Designing a minibinder against Pseudomonas aeruginosa PA14_14150

The starting design is a helical minibinder of 75 residues that rests against its target, the UPF0213 protein PA14_14150 from Pseudomonas aeruginosa, mainly through its first and fourth helices. All structures and binding effects described here are computed, not measured.

Target sequence: MSEATAATAAIGKCWSVYLVRAENGALYCGISDDPLRRFDTHCSGKGARFFHSSPARALVYVEACASKGDALRRERAIKALSKRAKERLLVGVPVLREVGEPAI

Starting design: QLSLMARLNRLQVGDAEYRRLAQLAGEGKLSEAEFDAYVDRVVGPGSSPRERRAARAQLRLFIRVYLERERRRAQ

Structure prediction before any mutation:
Amino acid sequence: MSEATAATAAIGKCWSVYLVRAENGALYCGISDDPLRRFDTHCSGKGARFFHSSPARALVYVEACASKGDALRRERAIKALSKRAKERLLVGVPVLREVGEPAI
Amino acid sequence: QLSLMARLNRLQVGDAEYRRLAQLAGEGKLSEAEFDAYVDRVVGPGSSPRERRAARAQLRLFIRVYLERERRRAQ
């Protein structure tokens, strides 16, 4: 097995904190070991109740963490930020996925 | 003085070396050693082991996003 093949196979799960933009402009914060798939779940209507009245639009922030514990601590920190402070995290960050871009 | 996280997030749109590494990954030709060397260059010598692990995980996620978009675009 080549080293390149092993590196590709090692691309695996990591716990991340993430932000999703809803259609009304609000930001939802959560953690996941697969934030792209979790975003798709939110978009399908089977995710957080947060999106029932304002559907998920875009995955606008993901911060990979060294552990689930780090992700939980970071989630608490981000949830404690004002809306304005959360928006500052997004400056210069390209959107990672939009509604309609399902996982392959 | 962009934070490490802000710098990592911006690599996806502006870094030629990142684009080359992502292309190599899509061809199944990105070695662990080459990826780790890139991580080391991005984080710099003053980064803690915890910061390096987080940066490494972030860059793996970015490569996954790139590959999923390339596969979607090709269809």

Helix 4 supplies most of the interface. In its middle, Q58 hydrogen-bonds to the backbone of target V62 and A64, while L61 and V65 lie against target V62 and L36, respectively. On either side, binder R50, R64, E68 and R69 form salt bridges with target D70, D34, R97 and E101, in that order. Helix 1 touches target E63, V93 and P94. Each variant is made from, and compared with, the best design so far, called the template.

The first variant is M5Y/R64F; relative to the template, predicted binding deteriorates sharply. In the template, M5 rests on target E63, and R64 pairs with target D34 while touching L36. Phenylalanine cannot keep that salt bridge, which may contribute, but the variant has no reliable pose in which to examine either change.

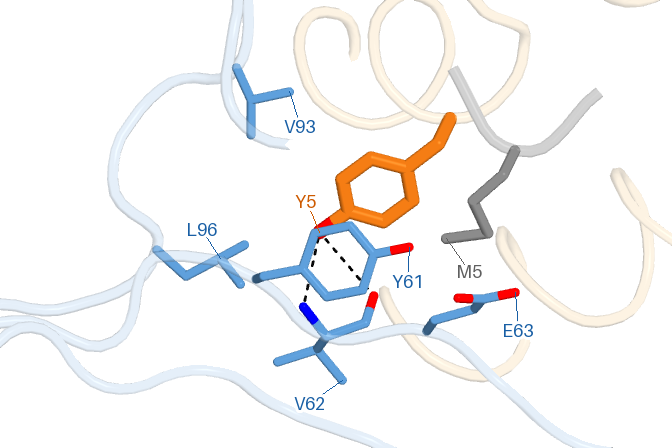
Binder change M5Y near target Y61, V62, E63, V93 and L96, with the old side chain gray, the new one orange and target residues blue. The close-ups each come from a single predicted structure, whose polar contacts are dashed; the text counts only contacts that most of the models share.

M5K/A33R/V65F is predicted to be strongly unfavorable for binding. K5 gains a salt bridge to target E63 but also approaches the positive target R74, while R33 in helix 3 makes no lasting contact. F65 reaches beyond target L36 to P35, V62 and L96, and the binder shifts. Charge repulsion or the bulky ring may outweigh the added contacts.

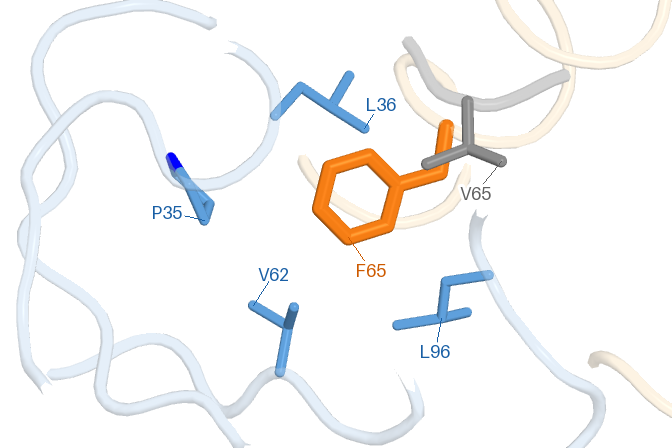
Binder change V65F with target P35, L36, V62 and L96.

M5V/Q58K pushes predicted binding far downward, and the binder can no longer be placed with confidence. The amide of Q58 can both donate and accept hydrogen bonds at the target backbone, whereas lysine only donates and brings a charge. That is a plausible cause, although shortening M5 beside target E63 could also matter.

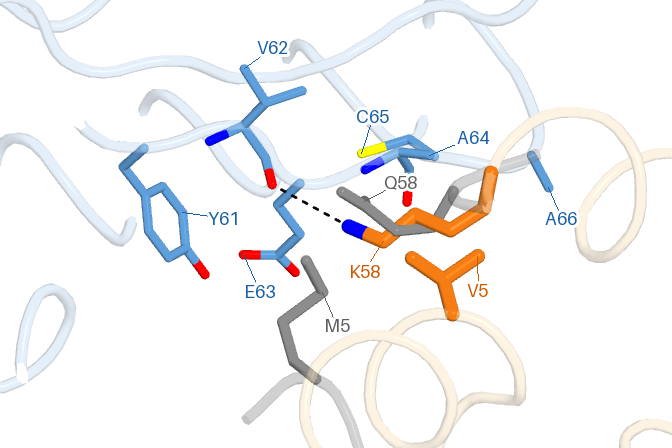
Binder changes Q58K and M5V with target Y61 through A66.

With S31V/R60Y, predicted binding deteriorates. Loop residue 31 still touches target E3, and Y60 in helix 4 adds target I11 to its contact with A10. However, the binder shifts, so that R64 leaves target L36 and R72 loses its hydrogen bond to target P102. These losses may cost more than the new contacts return.

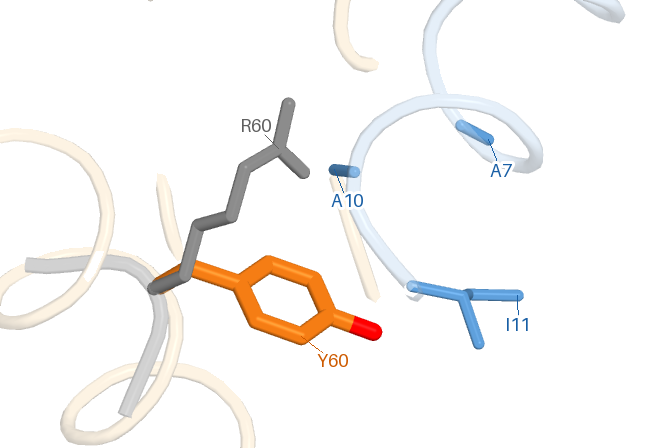
Binder change R60Y with target A7, A10 and I11.

R53M/A54L/R72Y is probably unfavorable for predicted binding. M53 stays against target A66, L54 reaches target C65 and A66, and Y72 hydrogen-bonds along the backbone of the target's C-terminal tail. Binder R69 loses its bond to target L96, but with so many apparent gains, the contacts do not readily explain the result.

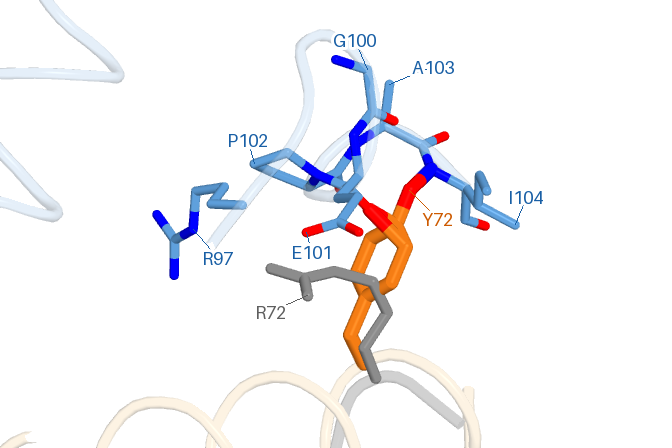
Binder change R72Y with target R97 and G100 through I104.

Q12L/S31T probably pushes predicted binding downward. L12 in helix 1 lies on target P94 as glutamine does, and T31 only grazes target E3 and A4. Elsewhere, binder V13 loses target P94 and R72 loses its bond to target P102, while other contacts form. Neither change can be singled out.

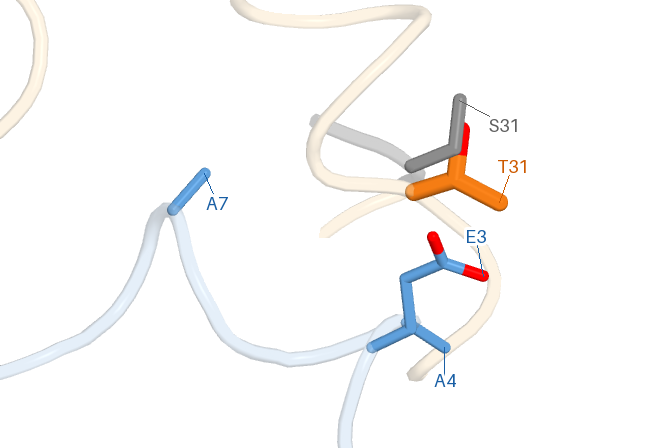
Binder change S31T with target E3, A4 and A7.

For R10Q/E32Y/Q58W, predicted binding deteriorates sharply, and no dependable pose emerges. In the template, R10 and E32 have little or no contact with the target, so suspicion falls on Q58W, which puts a large ring where an amide bonds to the target backbone. This agrees with the Q58K variant, though neither isolates the position.

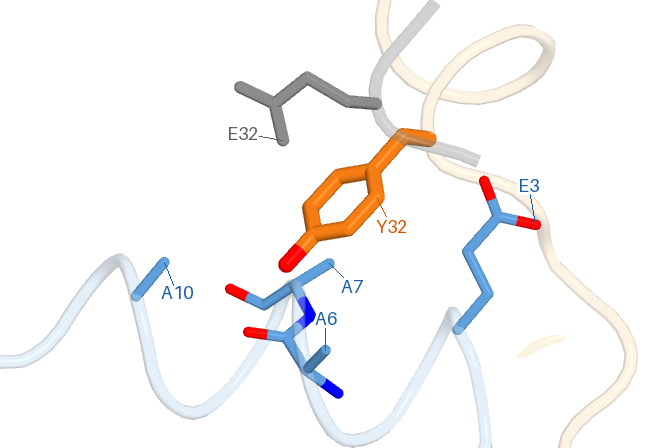
Binder change E32Y with target E3, A6, A7 and A10.

Y18F/E32R/A54V is predicted to be favorable for binding and becomes the template. F18 in helix 2 and R32 in helix 3 make no steady target contact. In helix 4, A54 only brushes target A64 and A66, whereas valine sits against A64, C65 and A66. Binder L61 and V65 also gain contact with target L96. Filling a small nonpolar gap is a reasonable explanation, but the changes come together, and the earlier variant with leucine here shows that more contact guarantees nothing.

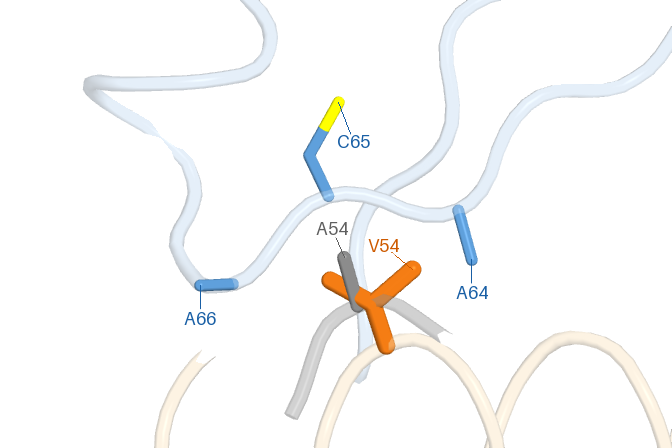
Binder change A54V with target A64, C65 and A66.

R53K/F62W pushes predicted binding upward, and both changes join the template. R53 hardly reaches target A66 by this stage, while K53 lies against it and hydrogen-bonds to its backbone. F62 has no steady partner, but the larger tryptophan spans target V93, P94 and L96, a nonpolar patch suited to a broad ring. Binder R10 also gains a hydrogen bond to the backbone of target V91. Either change, or both, could account for the gain.

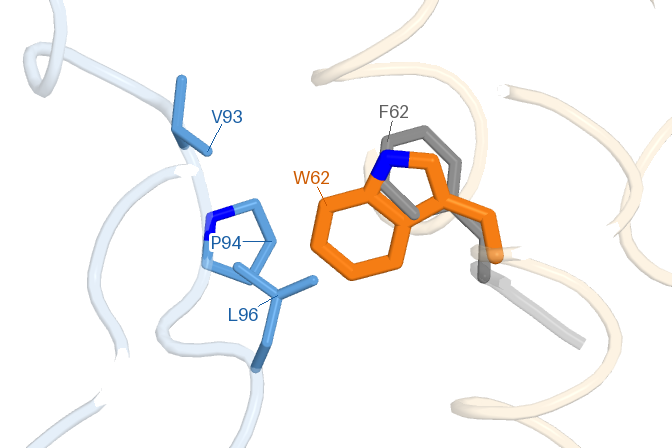
Binder change F62W with target V93, P94 and L96.

With G14R/S31T/R69K, predicted binding improves, and all three changes are carried forward. Neither R14 in helix 1 nor T31 holds a target contact, and K69 keeps the hydrogen bond that arginine makes to the backbone of target V95. The contacts do not explain this gain. S31T also appears in an earlier, probably poorer variant, so it earns no individual credit.

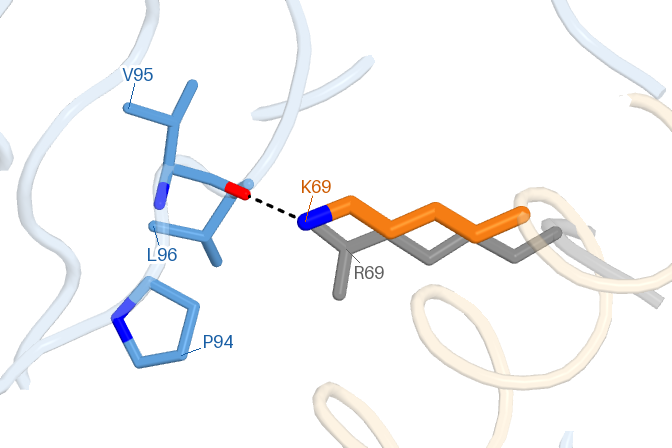
Binder change R69K with target P94, V95 and L96.

P49A/A57G is roughly neutral for predicted binding, so the template stays. Position 49 remains off the target, and glycine gives up most of the contact between A57 and target C14. Helix 3 gains backbone hydrogen bonds to target E3, which may offset the loss.

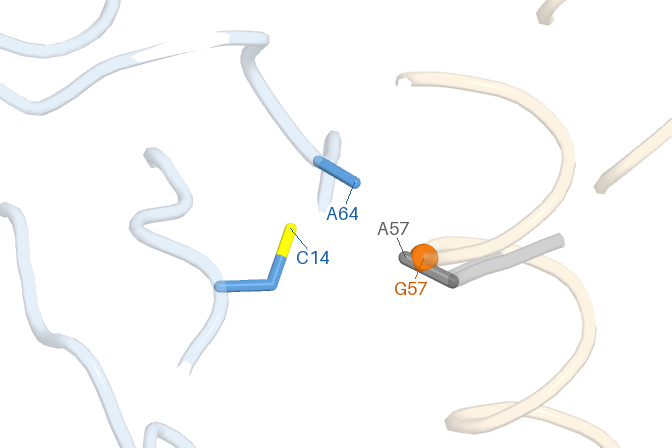
Binder change A57G with target C14 and A64.

N9L/R60L/K69I drives predicted binding far downward. L9 adds target Y61 to its contact with V93, and position 60 goes from grazing target A6 to resting on T8. Isoleucine, however, has no side-chain donor to replace the bond from K69 to target V95. The binder shifts, and R10 and K53 also lose their hydrogen bonds, suggesting that the new nonpolar contacts are a poor trade.

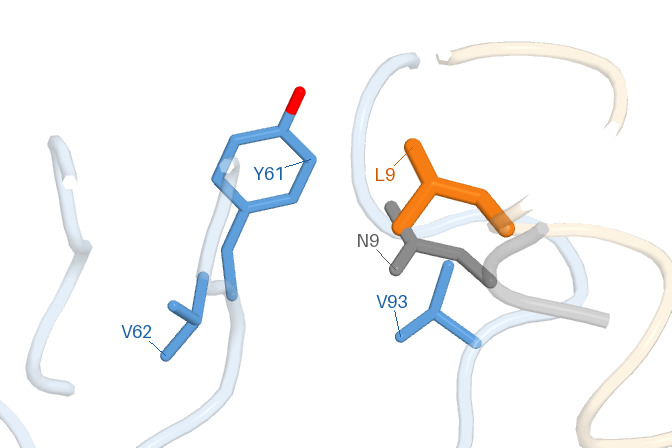
Binder change N9L with target Y61, V62 and V93.

For A57L/R60G/W62F, predicted binding deteriorates greatly. L57 touches target A10 as well as C14, and position 60 remains marginal. Returning to F62 removes the contacts with target V93, P94 and L96. This supports a role for tryptophan, although glycine at 60 may also destabilize helix 4.

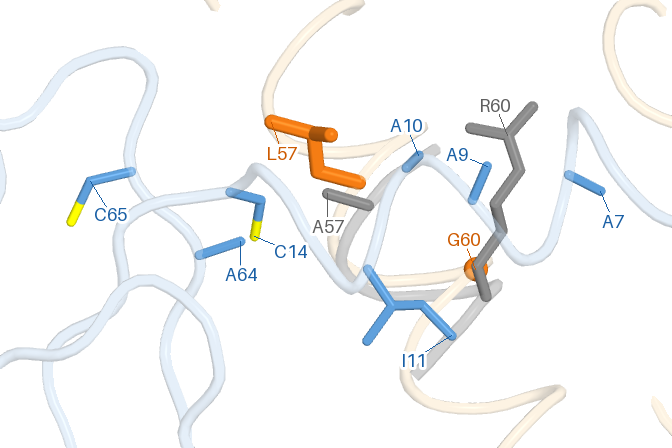
Binder changes A57L and R60G with target residues including A7, A10, I11 and C14.

N9R/R32I/L61I is predicted to be strongly unfavorable for binding. R9 gains a hydrogen bond to the backbone of target V91 as R10 loses its own, and position 32 stays off the target. L61 touches target L36, V62 and L96, but in the shifted pose I61 keeps only V62. Isoleucine branches closer to the backbone, so its shape may fit less well despite its equal size.

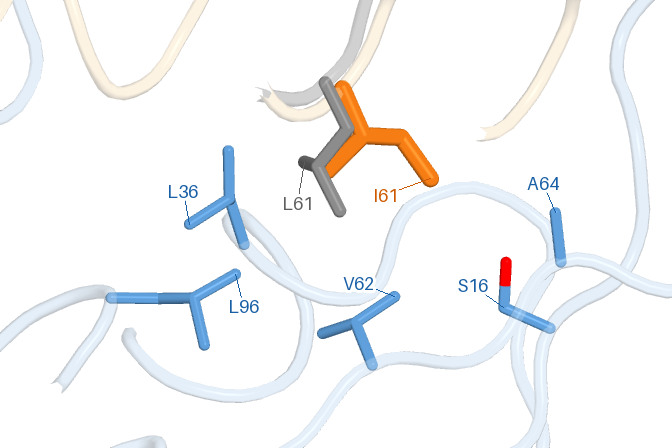
Binder change L61I with target S16, L36, V62, A64 and L96.

L61F/W62Y pushes predicted binding downward. F61 keeps leucine's partners and adds target P35, but Y62 only skims target V62 and L96, giving up tryptophan's hold on V93 and P94. The binder shifts, and R10 again loses its bond to target V91. Extra bulk at 61, poorer coverage at 62, or both may be responsible.

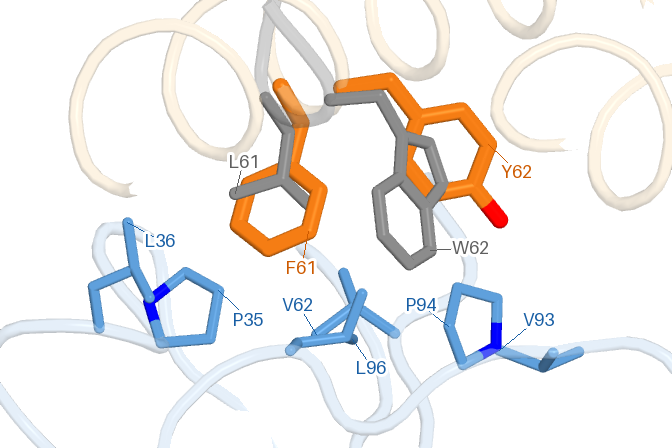
Binder changes L61F and W62Y with target P35, L36, V62, V93, P94 and L96.

The best design overall carries G14R/Y18F/S31T/E32R/R53K/A54V/F62W/R69K. Its predicted binding is far better than that of the starting design, and its interface is modelled with confidence.

Final design: QLSLMARLNRLQVRDAEFRRLAQLAGEGKLTRAEFDAYVDRVVGPGSSPRERKVARAQLRLWIRVYLEKERRRAQ

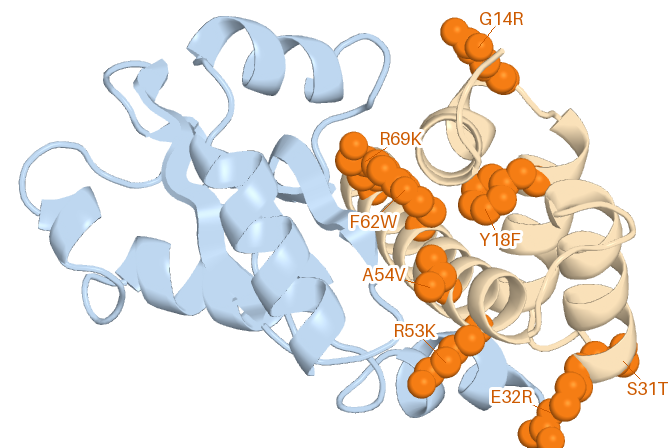
The whole final complex, with the target pale blue, the binder pale orange and side chains that differ from the start as orange spheres.

The predictions favor a binder whose fourth helix offers closely fitted nonpolar side chains: valine at 54 against target A64 through A66, leucine at 61 and valine at 65 against target L36 and L96, and tryptophan at 62 across target V93, P94 and L96. Around these, they favor hydrogen bonds to the target backbone from Q58, K53, K69 and R72, and salt bridges from binder R50, R64, E68 and R72 to target D70, D34, R97 and E101. Helix 1 completes the interface, with M5 on target E63 and N9, R10, Q12 and V13 along the target loop from V91 to P94.

Because every variant combines changes, these preferences remain inferences. With that caution, the predictions argue against replacing binder Q58 or M5, shrinking W62, reshaping L61, enlarging V65, or making positions 60, 64 or 69 nonpolar. Added contacts that come with a shift of the whole binder are consistently disfavored, while the improved designs keep the binder seated where it is.